Interviewer: The target is a DUF3253 domain-containing protein: MTTILHSPTLDSILMVEEALQHMNYPKKTELWKALPKKMMYQTFCLIIDYLEQSGKLLMDKDGRIVWTWNPTMIKKIQKPGVKLR

The starting nanobody, numbered sequentially along its chain, is: QVQLVESGGGLVQAGGSLRLSCAASGLTGTILNMGWFRQAPGKEREFVAAINSVGNTNYADSVKGRFTISRDNSKNTQYLQMNSLKPEDTAVYYCAAGVLLAGSGSRYVQYWGQGTQVTVSS

Designer: All structures and outcomes here come from a structure prediction model, so they are computed rather than measured.

Interviewer: What happens with methionine 34 to glutamate and alanine 50 to valine?

Designer: The modelled interface is about as good as before. Val50 in CDR2 reaches the target's Val66 and Thr68, but Glu34 in CDR1 loses a faint contact with target Leu58, and the binder's Gln110 stops packing against target Met59. The starting design remains the running best.

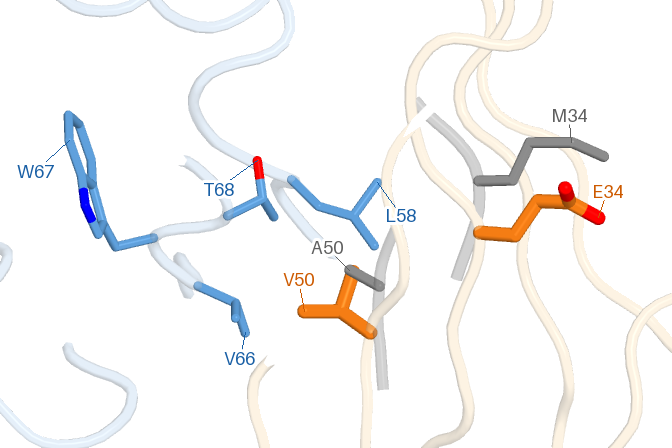
Alanine 50 to valine and methionine 34 to glutamate near target Leu58, Val66 and Thr68, with old side chains gray, new ones orange and target residues blue. The close-ups each come from a single predicted structure, whose polar contacts are dashed; the discussion ignores those that don't recur across predictions.

Interviewer: And valine 54 to arginine with asparagine 58 to lysine, both in CDR2?

Designer: That brings a predicted gain and becomes the running best. Val54 had no steady contact, whereas Arg54 lies against the target's Trp69 and Ile74. Lys58 trades a hydrogen bond to the backbone of target Trp67 for packing on Val66. Longer side chains may help by reaching hydrophobic surface, though neither mutation is isolated.

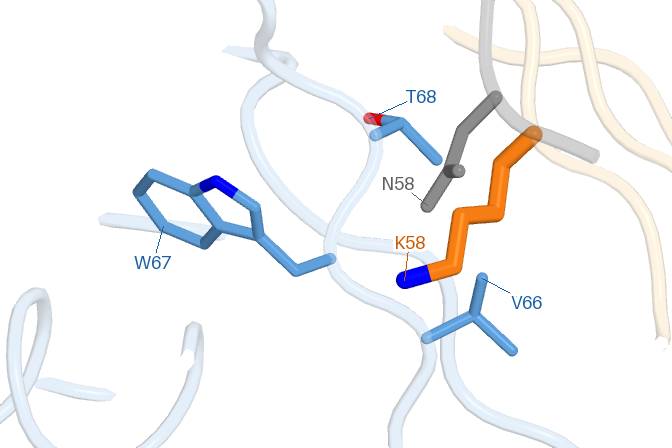
Asparagine 58 to lysine beside target Val66, Trp67 and Thr68.

Interviewer: What about leucine 32 to glycine and glycine 55 to serine?

Designer: This design is predicted to bind more weakly. Leu32 in CDR1 rested on the target's Gln53 and Gly55, and glycine has no side chain to replace it, which probably explains the loss. Binder position 55 makes no steady contact either way.

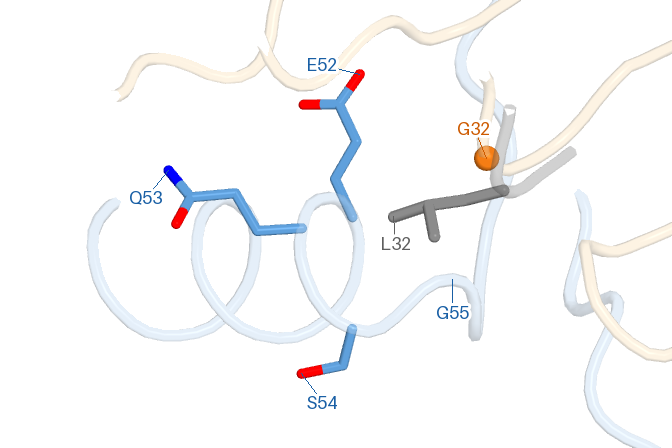
Leucine 32 to glycine near target Gln53 and Gly55.

Interviewer: Arginine 54 to glutamine, with tyrosine 108 to serine?

Designer: The modelled interface deteriorates. Gln54 only grazes the target's Trp69 and misses Ile74. In CDR3, Tyr108 covered target Glu52 and Gln53, while serine reaches only Gln53. Both mutations give up packing, so either could be responsible.

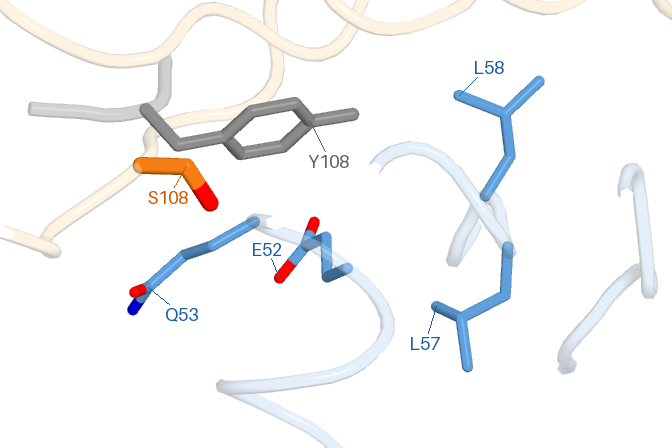
Tyrosine 108 to serine beside target Glu52 and Gln53.

Interviewer: How does asparagine 33 to tyrosine fare with glycine 55 to methionine?

Designer: It gives a large predicted loss, with no reliable binding arrangement. Asn33 in CDR1 hydrogen-bonds to the target's Thr68 and the backbone of Gly55 and Leu57, while resting against Leu58. A bulky ring probably cannot reproduce that network, although the methionine may also contribute.

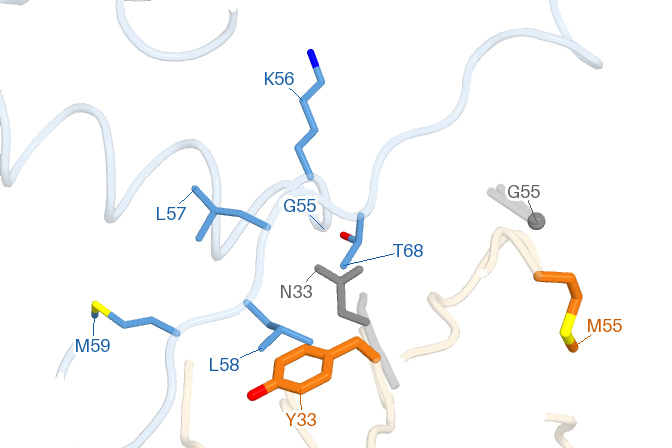
Asparagine 33 to tyrosine and glycine 55 to methionine, with target Gly55, Leu57, Leu58 and Thr68.

Interviewer: Next, methionine 34 to tyrosine and serine 53 to tryptophan?

Designer: The modelled interface improves, making this the running best. Tyr34 brushes target Leu58, as methionine did, and Trp53 in CDR2 adds only light contact with target Ser54 and Gly55. Such small contact changes do not really explain the gain.

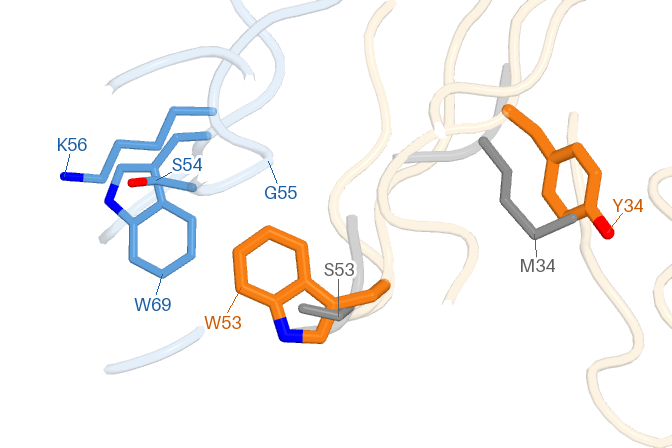
Serine 53 to tryptophan and methionine 34 to tyrosine, with target Ser54, Gly55 and Trp69.

Interviewer: And asparagine 33 to tryptophan with asparagine 56 to leucine?

Designer: Binding is predicted to be far weaker, and the model finds no convincing placement. Tryptophan may be too large for the polar site Asn33 occupied. Leucine also cannot make the side-chain hydrogen bond that Asn56 in CDR2 offered the backbone of target Asn70.

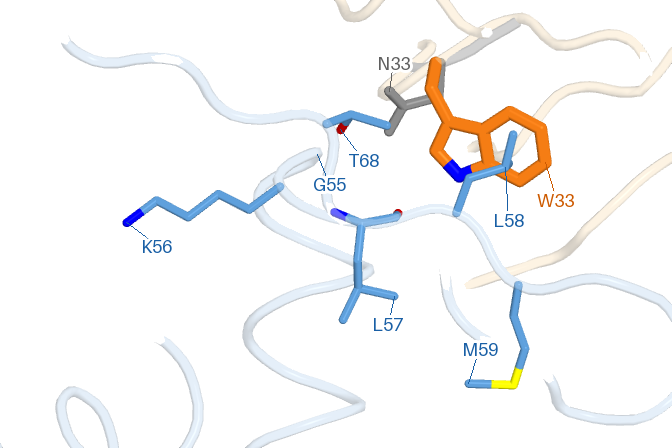
Asparagine 33 to tryptophan, laid onto the earlier design's pose near target Gly55, Leu57 and Thr68.

Interviewer: In CDR3, what about leucine 100 to proline and tyrosine 108 to phenylalanine?

Designer: The modelled interface deteriorates sharply, leaving the pose uncertain. Leu100 only skimmed target Gln53, but proline restricts the backbone and could reshape the loop. Phenylalanine keeps the ring that lay on target Glu52 and Gln53 but lacks the hydroxyl, which may matter on so polar a surface.

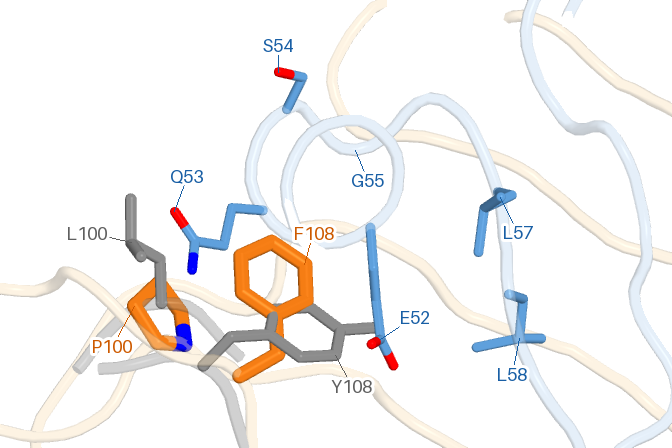
Tyrosine 108 to phenylalanine and leucine 100 to proline near target Glu52 and Gln53.

Interviewer: Asparagine 33 to serine, together with asparagine 52 to phenylalanine?

Designer: A large predicted loss follows, without a dependable pose. Serine is probably too short to span the partners of Asn33. Asn52 in CDR2 hydrogen-bonded to the backbone of target Thr68, which a phenyl ring cannot do.

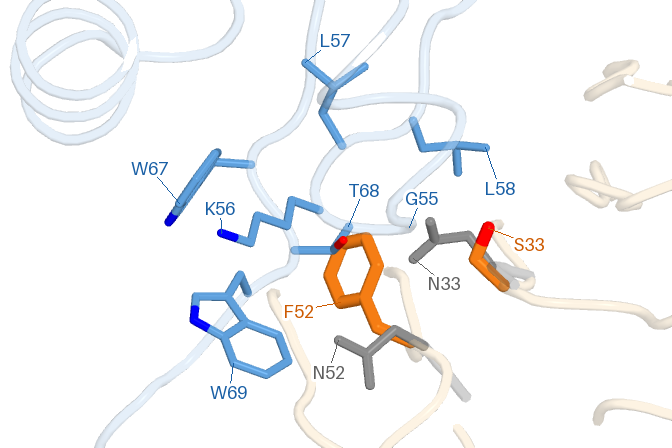
Asparagine 33 to serine and asparagine 52 to phenylalanine, laid onto the earlier design's pose near target Gly55, Leu57 and Thr68.

Interviewer: What comes of glycine 35 to valine and alanine 50 to tyrosine?

Designer: The design is predicted to bind much more weakly and has no settled placement. Both original residues lightly touched target Leu58, and Ala50 also touched Thr68. Valine was tolerated at 50 earlier, so there seems to be some room, but perhaps not enough for a ring or for added bulk at 35.

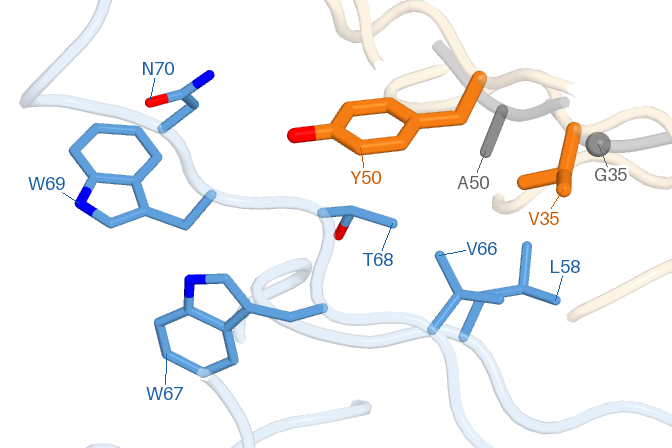
Alanine 50 to tyrosine and glycine 35 to valine near target Leu58, Val66 and Thr68.

Interviewer: And asparagine 56 to tyrosine with lysine 58 to arginine?

Designer: The prediction is essentially unchanged, so the running best stays. Tyr56 spreads over the target's Trp69, Asn70, Pro71 and Ile74 but gives up the hydrogen bond to Asn70, perhaps an even trade. Arg58 bonds to the backbone of target Trp67, as Lys58 does in the running best.

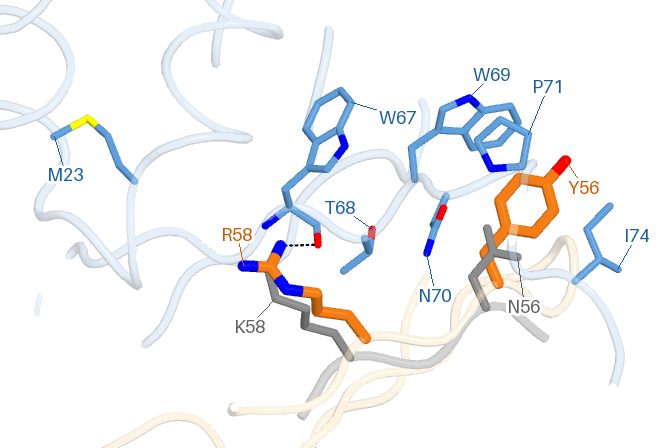
Asparagine 56 to tyrosine and lysine 58 to arginine along target Trp67, Trp69, Asn70, Pro71 and Ile74.

Interviewer: What about asparagine 52 to aspartate and arginine 54 to glutamine?

Designer: Here the modelled interface deteriorates badly, and no pose is trustworthy. Arg54's packing on target Trp69 and Ile74 is given up, but an earlier design with Gln54 still docked. That casts suspicion on Asp52, which adds a charge and cannot donate a side-chain hydrogen bond to the backbone of target Thr68.

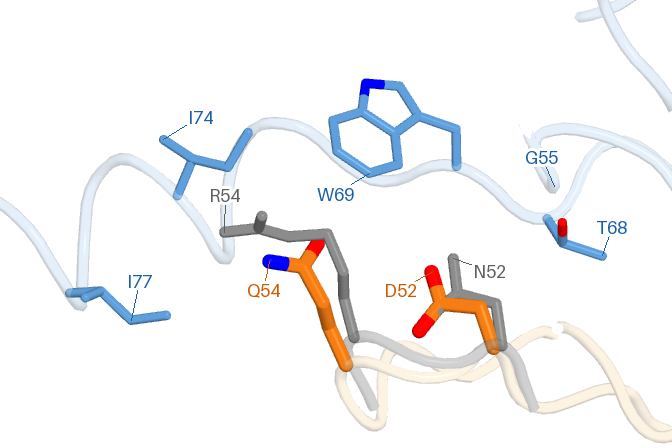
Arginine 54 to glutamine and asparagine 52 to aspartate, laid onto the earlier design's pose near target Thr68, Trp69 and Ile74.

Interviewer: Leucine 32 to tyrosine, with tyrosine 108 to lysine?

Designer: The predicted loss is large, and the model cannot place the binder reliably. Both original residues packed against target Gln53, with Leu32 also on Gly55 and Tyr108 on Glu52. Lysine might seem suited to that glutamate, but losing the flat ring, or crowding position 32, may outweigh any attraction.

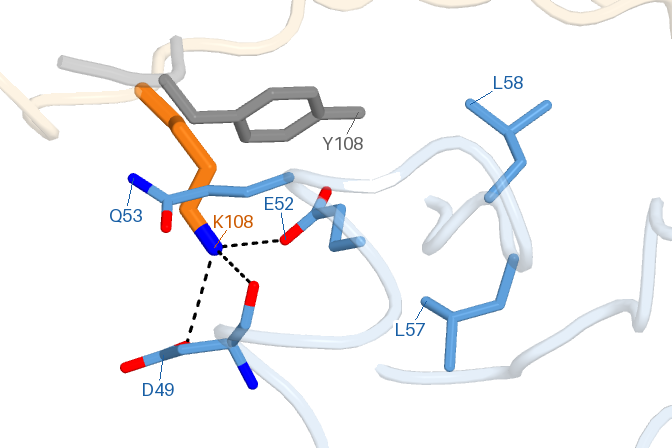
Tyrosine 108 to lysine near target Asp49, Glu52 and Gln53.

Interviewer: How about asparagine 56 to phenylalanine and glutamine 110 to lysine?

Designer: This design is predicted to bind far more tightly and becomes the running best. Phe56 exchanges the hydrogen bond to target Asn70 for packing across Trp69, Asn70, Pro71, Met73 and Ile74, a largely hydrophobic patch. Lys110 in CDR3 keeps glutamine's hydrogen bond to the backbone of target Met59 and adds a salt bridge to Glu52. The binder's Tyr108 now hydrogen-bonds to that glutamate too.

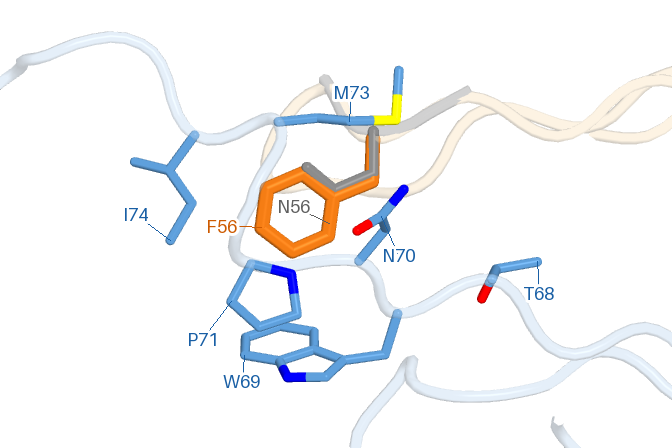
Asparagine 56 to phenylalanine against target Trp69, Asn70, Pro71, Met73 and Ile74.

Interviewer: And asparagine 52 to leucine with threonine 57 to tyrosine?

Designer: The result is a steep predicted loss with no credible pose. Leucine is close to asparagine in size but cannot replace its hydrogen bond to the backbone of target Thr68. Thr57 in CDR2 only brushed target Met73, though a ring there could also disturb the fit.

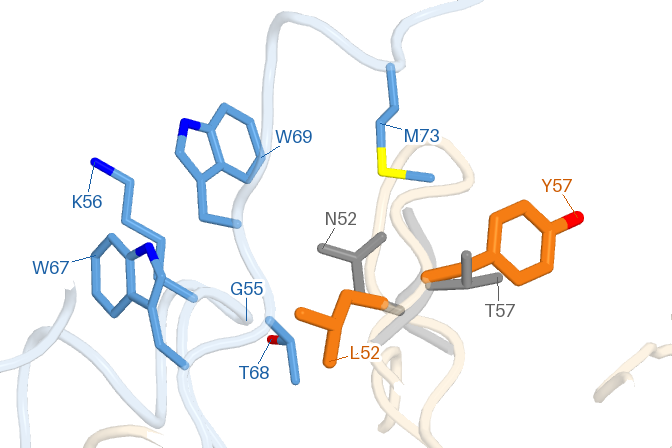
Asparagine 52 to leucine and threonine 57 to tyrosine, laid onto the earlier design's pose near target Thr68 and Met73.

Interviewer: What happens with phenylalanine 56 to asparagine and alanine 102 to arginine?

Designer: The modelled interface holds about level, and the running best keeps Phe56. Asn56 loses the broad packing but regains its hydrogen bond to target Asn70, while position 102 in CDR3 has no steady contact either way. This suggests Lys110 supplied much of the earlier gain, unless Arg102 compensates indirectly.

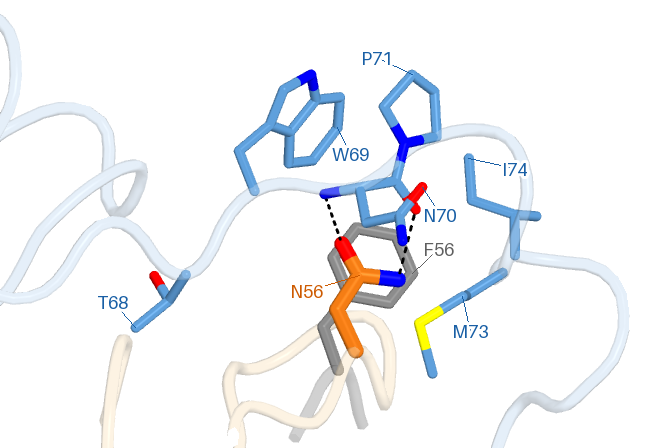
Phenylalanine 56 to asparagine beside target Trp69, Asn70, Pro71, Met73 and Ile74.

Interviewer: Asparagine 33 to aspartate, with threonine 57 to serine?

Designer: Binding is predicted to weaken greatly, and the placement becomes uncertain. Thr57 had only its faint contact with target Met73 to lose. Aspartate matches asparagine's shape but lacks the amide NH₂, so it probably cannot sustain the bonds to the backbone of target Gly55 and Leu57.

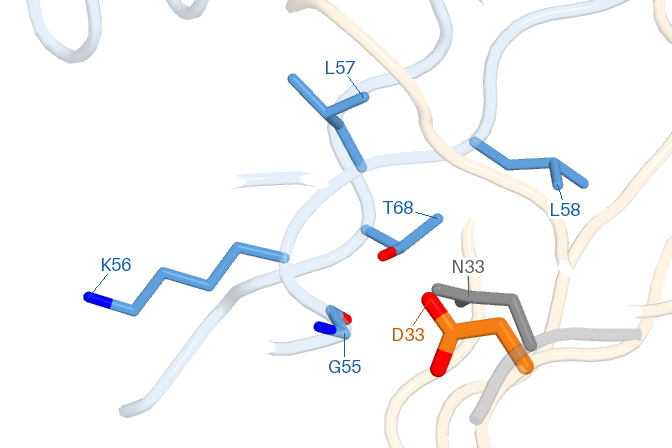
Asparagine 33 to aspartate, laid onto the earlier design's pose near target Gly55, Leu57 and Thr68.

Interviewer: Which design is best overall?

Designer: The one carrying Tyr34, Trp53, Arg54, Phe56, Lys58 and Lys110. It has a confidently modelled interface and is predicted to bind far more tightly than the start: QVQLVESGGGLVQAGGSLRLSCAASGLTGTILNYGWFRQAPGKEREFVAAINWRGFTKYADSVKGRFTISRDNSKNTQYLQMNSLKPEDTAVYYCAAGVLLAGSGSRYVKYWGQGTQVTVSS

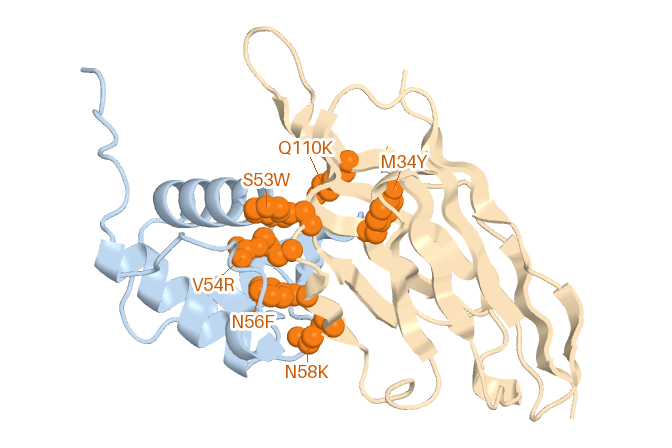
The final complex, with the target pale blue, the binder pale orange and side chains that differ from the start as orange spheres.

Interviewer: What does this target want from a binder?

Designer: The predictions favor asparagines at binder positions 33 and 52, whose small, neutral amides bond to the target's backbone at Gly55, Leu57 and Thr68. Every design replacing either suffers a large predicted loss, though always alongside another mutation.

Around target Glu52 and Gln53, they favor a positive charge at 110, tyrosine at 108 and leucine at 32. Near target Trp69, they favor a long side chain such as Arg54, while position 56 accepts either an aromatic ring or asparagine.

The binder's framework, never varied, supplies the rest. Phe37 and Phe47 pack on target Tyr25 and Val66, Trp112 lies on Asp60 and Lys61, and Glu44 and Arg45 form salt bridges with Arg64 and Asp62 respectively.

The predictions argue against trimming positions 32 or 108 and, more tentatively, against combining bulk at 35 and 50 or putting proline at 100.